Side-chain requirements of a nanobody designed against plastocyanin

The target was plastocyanin from an unclassified Candidatus Nitrotoga.

Target sequence: MGLAAISMTVSAAPNEASGEYHATRKPITVTIDAFQFQPDKIRIKRGQSVIFINKDEVPHTVTPDKNAHFVPSGIIKGGEQHEVLFDSAGVQNYSCDFHPSMRGRVIVK

Starting nanobody, numbered sequentially along the chain: DVQLQASGGGSVQAGGSLRLSCVASQNVYSFAAIGWYRQVPGSQRERVALILSRYIEYAGSVEGRFTISRDNAKNSIYLQMNNLKPEDSAVYYCRAMDRGDYWGQGTQVTVSS

Folding the sequences together gives this model.
């Protein structure tokens, strides 16, 4: 028997009666293709993560600009993906370290 | 219209060196990525070296032996190949990428044992 079992994690996280934490929200996807983030502007809620899927053959990064506050992705190799958590409210501008003209924006509310 | 002209291939004994050159029709720093690829007949093309801004990456099989570089004044991309082995024999291509994808014509490298 091969372990074809996918580790199913049902994401249901209770929080206190505050609306601040949304651990059960589905991730939003941003595609990196032809040296562009697509879409290059999204709106999410605080604590929601974004999956960046690199469809380019070459590596890229999702790196916070000077007024943004999130943990950088590091290198996302060609064909790979990386989840980035945006837990600070406000406009989170980012770019690729290798390609400063590759820019994106996450509006966190 | 981007043009890339590769040269410098040839025949060499194992242990020898060759330097490949690729002249672009525009400044080589204006590309988002540049690299060298090689292909043996019947196989898929393999990337051997890549430059992205200050990041440089090599295939494991050539690391320590090959060096990619560029010269802004000459609009040129180079591949210095040292300690060549018979398995390095291939057609070598330079490539430049931005929103477009541009290839030079191949230059043959043949390494005799």
């Amino acid at each position: 028997m091969g372990l074809a079992a996918i580790s199913m994690t049902v994401s249901a996280a209770p929080n206190e009666a505050s609306g601040e934490y949304h651990a059960t929200r589905k991730p939003i996807t941003v595609t990196i293709d032809a040296f562009q983030f697509q879409p290059d502007k999204i709106r999410i809620k605080r604590g929601q993560s974004v999956i960046f899927i690199n469809k380019d053959e070459v590596p890229h990064t999702v790196t916070p600009d000077k007024n943004a506050h999130f943990v950088p992705s590091g290198i996302i190799k060609g064909g790979e993906q990386h989840e980035v958590l945006f837990d600070s409210a406000g406009v989170q501008n980012y770019s690729c370290d290798f390609h400063p003209s590759m820019r994106g924006r996450v509006i966190v509310k | 219209d981007v043009q890339l002209q590769a040269s410098g291939g040839g025949s060499v004994q194992a242990g020898g060196s060759l330097r490949l050159s690729c002249v672009a029709s525009q400044n080589v720093y204006s590309f988002a990525a540049i690299g060298w690829y090689r292909q043996v007949p019947g196989s898929q093309r393999e990337r051997v070296a890549l430059i992205l801004s200050r990041y440089i990456e090599y295939a494991g099989s050539v690391e320590g032996r090959f060096t990619i570089s560029r010269d802004n004044a000459k609009n040129s991309i180079y591949l210095q190949m040292n300690n060549l082995k018979p398995e390095d024999s291939a057609v070598y291509y330079c490539r430049a990428m931005d929103r477009g994808d541009y290839w030079g014509q191949g230059t043959q490298v043949t390494v005799s044992s």

All structures and outcomes described here were computed rather than measured.

When the CDR3 mutation arginine 99 to serine was introduced into the starting design, predicted binding was essentially unchanged. Arg99 had only grazed the target's Ala34 and Gln36, so there was probably little to lose. Ser99 made no lasting contact, and the nanobody adopted a different pose. The starting design remained the current lead.

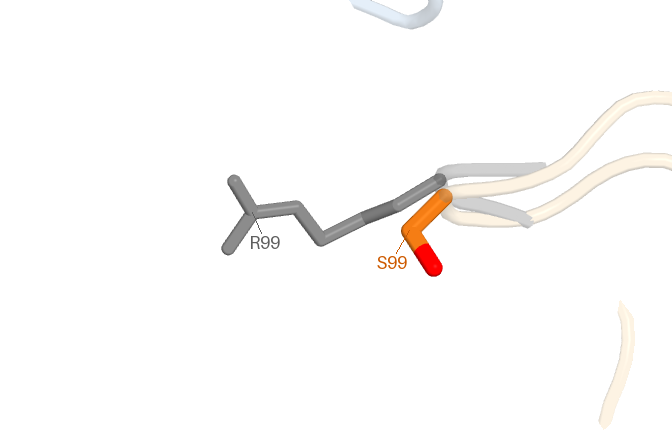
Arginine 99 to serine, with the old binder laid onto the new pose; old side chains are gray, new ones orange and target residues blue, though none is near enough to appear here. Only one of the repeated predictions is pictured each time, with dashes for its possible hydrogen bonds; the text counts only contacts that most of the models share.

Leucine 52 to glutamine, in CDR2, was examined next, and it enhanced predicted binding. Leu52 had rested against the target's Val58, Pro59 and Phe98. Gln52 packed against Val58, Phe98 and His99 and formed hydrogen bonds to His99 and the Pro59 backbone, while the binder's Leu50 took over the packing on Pro59. The amide apparently satisfied polar groups in this largely hydrophobic patch, which leucine could not do. This mutant became the current lead.

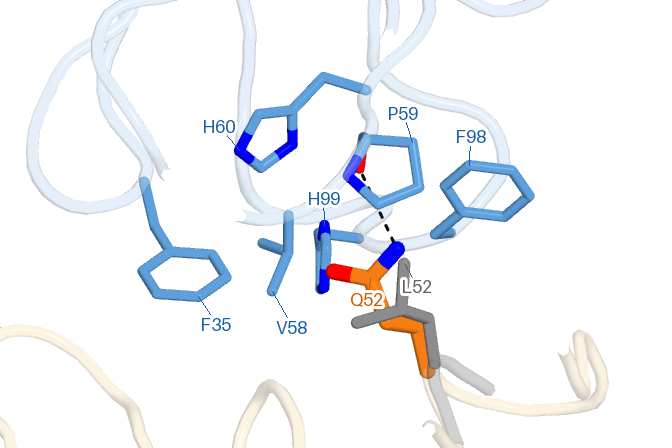
Leucine 52 to glutamine, with target residues Val58, Pro59, Phe98 and His99.

The glutamine 52 to asparagine mutant was predicted to bind far less tightly than the current lead. It could not be placed reliably on the target and was discarded. Asparagine retained the amide on a side chain one methylene shorter, perhaps too short to reach the target's His99 and Pro59 backbone.

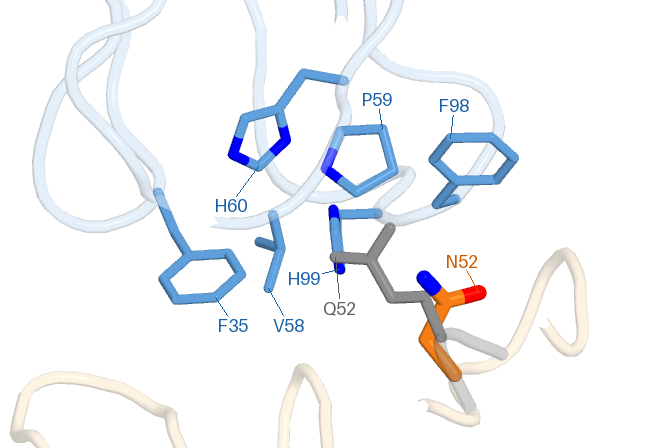
Glutamine 52 to asparagine, laid onto the earlier pose beside target Val58, Pro59, Phe98 and His99.

For glutamine 52 to valine, modelled binding was weaker than that of the current lead. Val52 touched the target's Val58, Pro59 and Phe98, as leucine had, but lacked the hydrogen bonds. Elsewhere, the binder's Tyr55 gained contact with target Pro59, and its Ala33 lost contact with target Phe35. The series suggested that position 52 needed both reach and polarity, and Gln52 was retained.

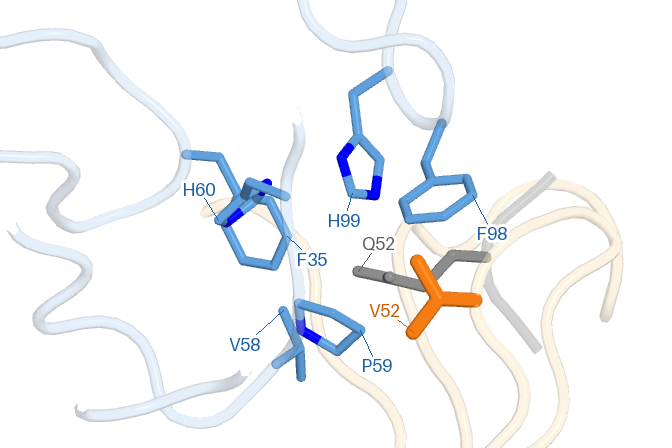
Glutamine 52 to valine, with target Phe35, Val58, Pro59, Phe98 and His99.

The result of combining serine 53 to arginine in CDR2 with methionine 97 to valine in CDR3 was much poorer predicted binding. Ser53 had lain against the target's Phe98, and Met97 against its Phe35 and Val58. No dependable pose emerged, and the pair was rejected. Arginine may have crowded the aromatic ring, or the shorter valine may have left a hydrophobic gap.

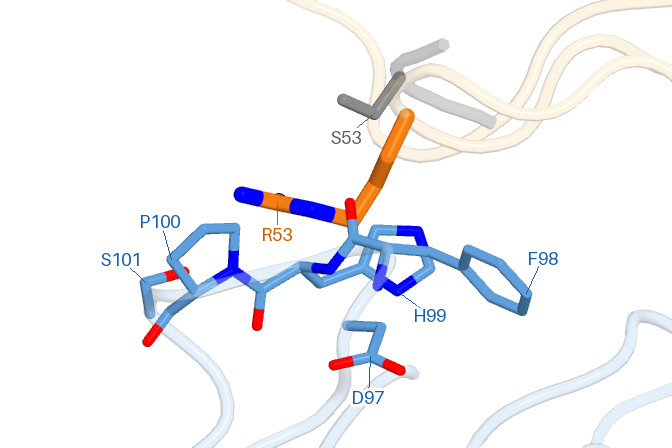
Serine 53 to arginine, laid onto the earlier pose near target Asp97, Phe98 and His99.

When tyrosine 55 to methionine in CDR2 and arginine 95 to lysine in CDR3 were introduced together, predicted binding stayed about the same. Tyr55 had contacted the target's Ile75 and Phe98, whereas Met55 contacted Pro59 and Phe98. Lys95 preserved the salt bridge to target Glu57. The binder's Met97 gained packing on that glutamate, but its Asp101 brought a like charge close to it, and its Leu50 lost contact with Pro59. Both mutations seemed to conserve the essential chemistry, although neither was carried forward.

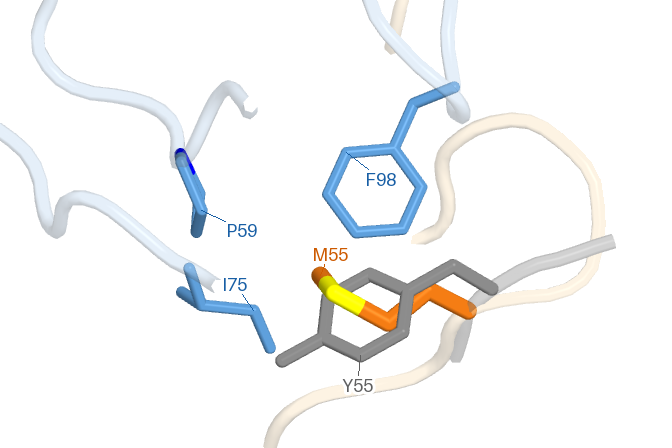
Tyrosine 55 to methionine, with target Pro59, Ile75 and Phe98.

Leucine 50 to isoleucine and tyrosine 55 to arginine, both in CDR2, were examined together and greatly diminished predicted binding. Leu50 had covered the target's Val58 and Pro59, and Tyr55 its Ile75 and Phe98. The mutant had no trustworthy pose and was set aside. A charge on this nonpolar surface was one plausible cause, and the altered branching of isoleucine another.

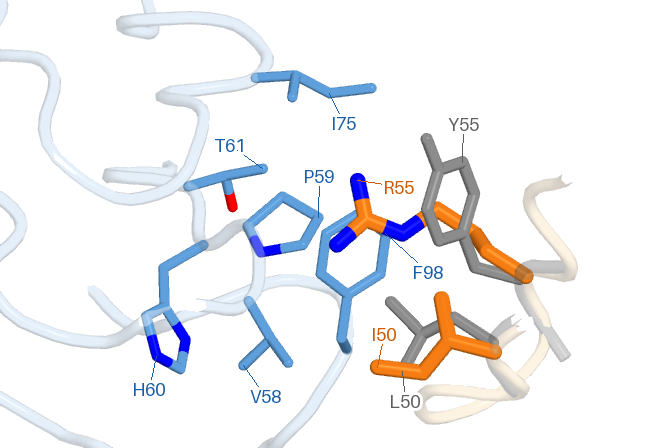
Tyrosine 55 to arginine and leucine 50 to isoleucine, laid onto the earlier pose beside target Val58, Pro59, Ile75 and Phe98.

The mutant carrying serine 53 to arginine and glutamate 57 to arginine, both in the binder's CDR2, was predicted to bind much less tightly than the current lead. Ser53 had contacted target Phe98, while the binder's Glu57 had only brushed target Pro59. The new complex could not be modelled with confidence and was dropped. The recurrence of Arg53 in a poor mutant cast suspicion on it, although it was not tested alone.

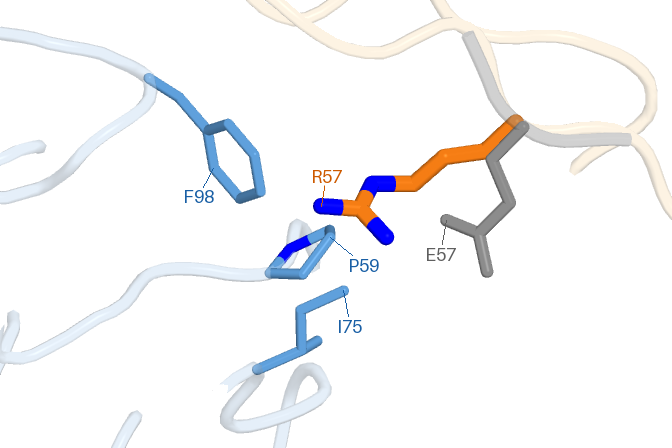
Binder glutamate 57 to arginine, laid onto the earlier pose near target Pro59, Ile75 and Phe98.

For alanine 32 to glutamine in CDR1, paired with arginine 54 to lysine in CDR2, computed binding was stronger than that of the current lead. Gln32 kept alanine's contact with target Phe35 and its backbone hydrogen bond to target His99, and the longer side chain also packed against His99. Position 54 made no persistent contact before or after, and the binder's Tyr55 lost contact with target Ile75. The added packing offered a possible explanation, but the mutations were not separated. Both passed into the current lead.

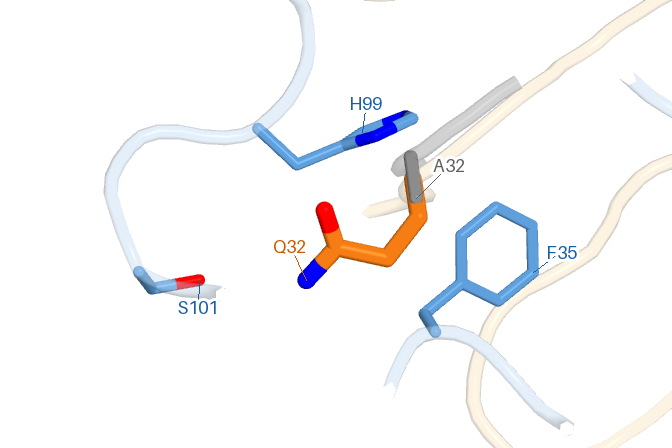
Alanine 32 to glutamine, with target Phe35, His99 and Ser101.

The outcome of glutamine 32 to histidine with arginine 99 to tyrosine was far poorer predicted binding. In the current lead, Gln32 lay against the target's Phe35 and His99, and Arg99 against its Gln36. Rigid rings may have fitted badly where flexible side chains had been, but no reliable pose was available to show this. Neither mutation was kept.

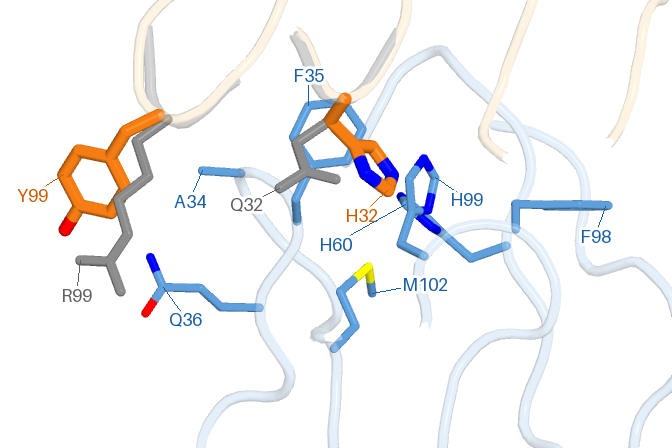
Glutamine 32 to histidine and arginine 99 to tyrosine, laid onto the earlier pose beside target Phe35, Gln36 and His99.

When serine 53 to lysine and tyrosine 55 to arginine were introduced, predicted binding was severely weakened. Ser53 had lightly touched target Phe98, and Tyr55 had packed against it. The mutant's placement was uncertain, and it was rejected. As before, long cationic side chains appeared ill suited to the surroundings of Phe98, possibly because burying them would strip away their water.

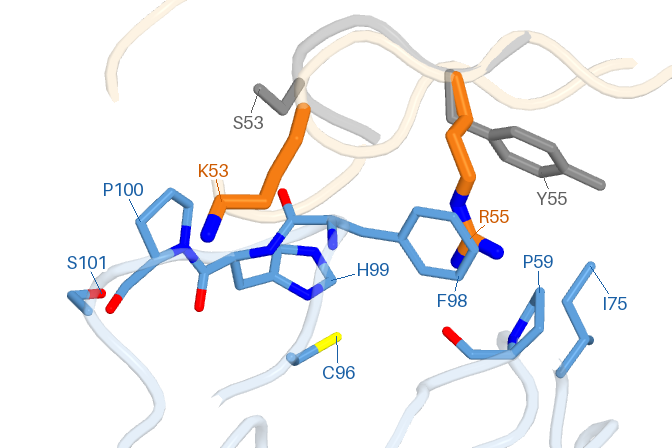
Tyrosine 55 to arginine and serine 53 to lysine, laid onto the earlier pose near target Pro59, Ile75 and Phe98.

Glutamine 32 to alanine was examined alongside tyrosine 55 to serine, and the pair sharply diminished predicted binding. No credible pose was found, and the current lead stood. The mutations shortened the side chains that had met the target's Phe35 and His99 and its Phe98, respectively. Because Ala32 had been tolerated in earlier designs, loss of the tyrosine ring was the likelier cause of so large a decline.

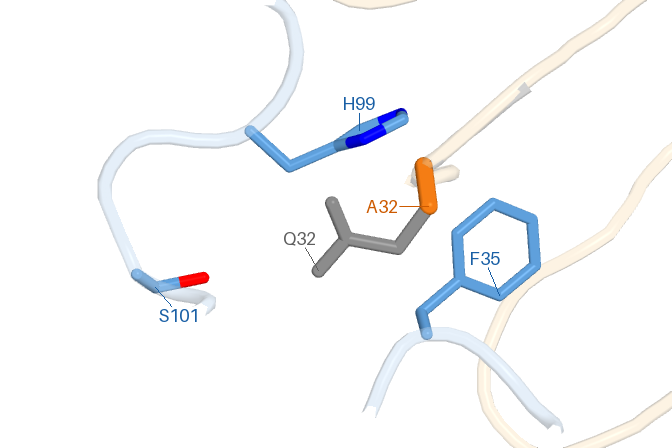
Glutamine 32 to alanine, laid onto the earlier pose beside target Phe35, His99 and Ser101.

The mutant with leucine 50 to proline and, in CDR3, aspartate 98 to threonine was expected to bind far less tightly than the current lead. Leu50 had sat against the target's Val58 and Pro59, whereas Asp98 had scarcely reached its Ala34 and Phe35. The mutant lacked a well-defined pose and was discarded. Proline may have removed packing and distorted the backbone, though an effect of Thr98 could not be excluded.

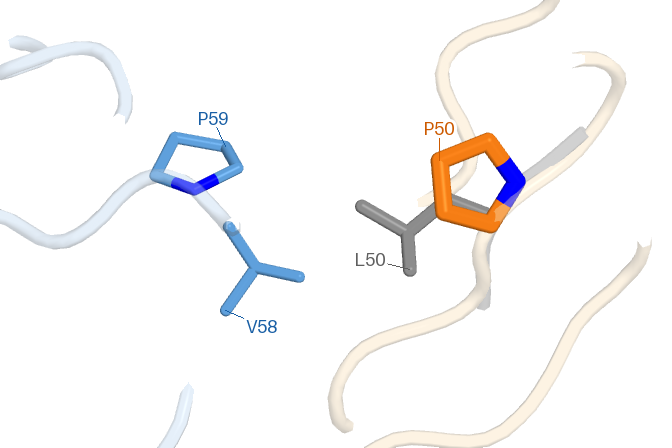
Leucine 50 to proline, laid onto the earlier pose beside target Val58 and Pro59.

For glutamine 52 to threonine with serine 53 to asparagine, modelled binding was much weaker than that of the current lead. The pose was unreliable, and the pair was not retained. Threonine was probably too short to reproduce the hydrogen bonds from Gln52 to the target's Pro59 and His99, while Asn53 added bulk near its Phe98.

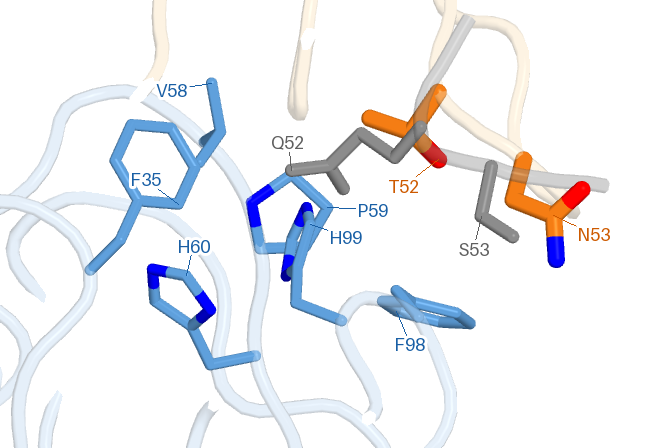
Glutamine 52 to threonine and serine 53 to asparagine, with target Val58, Pro59, Phe98 and His99.

The net effect of arginine 95 to lysine and glycine 100 to lysine, both in CDR3, was improved predicted binding. Lys95 maintained the salt bridge with target Glu57, and position 100 had no stable target contact in either form. In CDR2, Ser53 settled against target Phe98, and Tyr55 gained packing on target Pro59 and Ile75. The contacts of the mutated residues did not themselves explain the gain, and neither mutation had been tested alone. This mutant became the current lead.

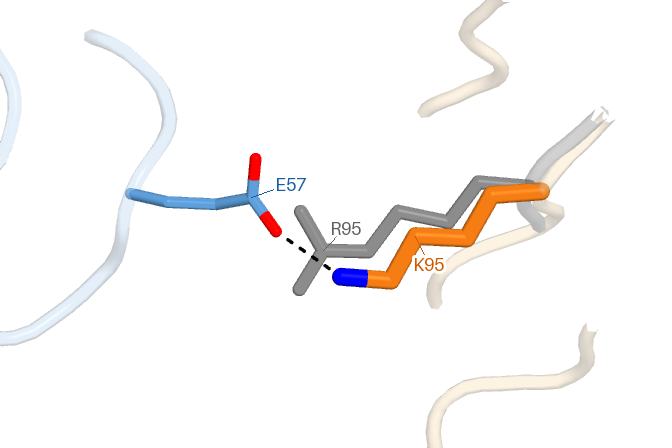
Arginine 95 to lysine, with target Glu57.

When leucine 50 to aspartate and tyrosine 55 to lysine were introduced, predicted binding fell steeply. Between them, Leu50 and Tyr55 had covered the target's Val58, Pro59, Ile75 and Phe98, a nonpolar surface that presumably offered little to charged replacements. No convincing pose was obtained, and the current lead was kept.

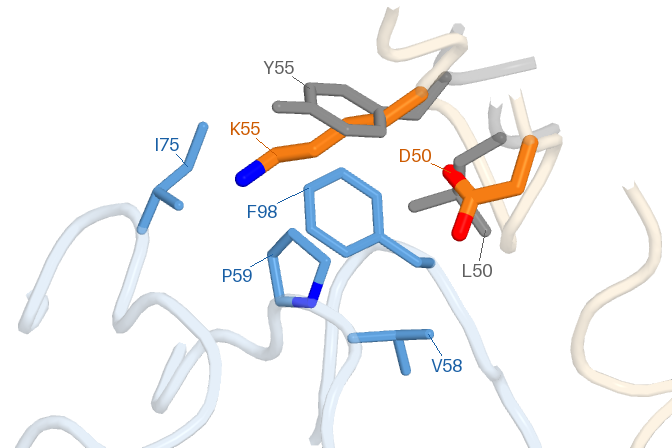
Tyrosine 55 to lysine and leucine 50 to aspartate, laid onto the earlier pose near target Val58, Pro59, Ile75 and Phe98.

The best design overall carried alanine 32 to glutamine, leucine 52 to glutamine, arginine 54 to lysine, arginine 95 to lysine and glycine 100 to lysine. Its interface was modelled with confidence, and its predicted binding was far better than that of the starting nanobody.

Final sequence: DVQLQASGGGSVQAGGSLRLSCVASQNVYSFQAIGWYRQVPGSQRERVALIQSKYIEYAGSVEGRFTISRDNAKNSIYLQMNNLKPEDSAVYYCKAMDRKDYWGQGTQVTVSS

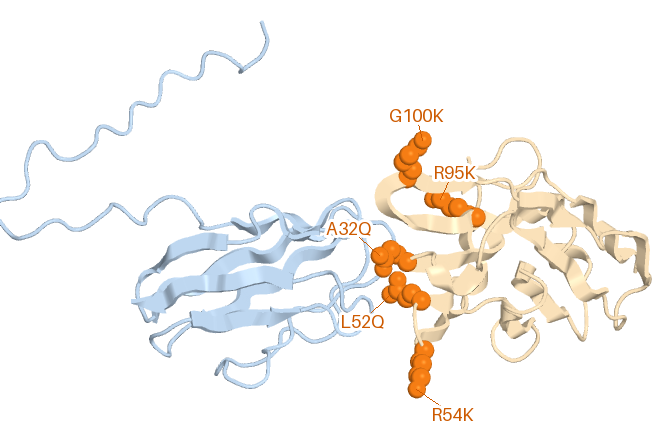
The final complex, with the target pale blue, the binder pale orange and side chains that differ from the start as orange spheres.

Taken together, the predictions favored a binder that covered the target's hydrophobic loops while satisfying their polar groups. The clearest preference was for glutamine at binder position 52, long enough to hydrogen-bond to the target's His99 and Pro59 backbone. Around it, the models favored leucine at 50 against target Val58 and Pro59, a small serine at 53, and a large uncharged residue at 55 against target Phe98, with methionine apparently tolerated in place of tyrosine. The binder's Gln32, Ala33 and Met97 covered target Phe35, and Gln32 also reached His99.

The target's Glu57 was held by a hydrogen bond from framework Tyr37 and by salt bridges from framework Arg47 and a basic residue at 95, despite the binder's nearby Asp101. Binder Arg99 hydrogen-bonded to target Gln36 in the final model, although it had been dispensable at the start. The predictions disfavored shorter side chains at 52 and, on the less direct evidence of paired mutations, charge or proline at 50, larger residues at 53, and small or positively charged residues at 55.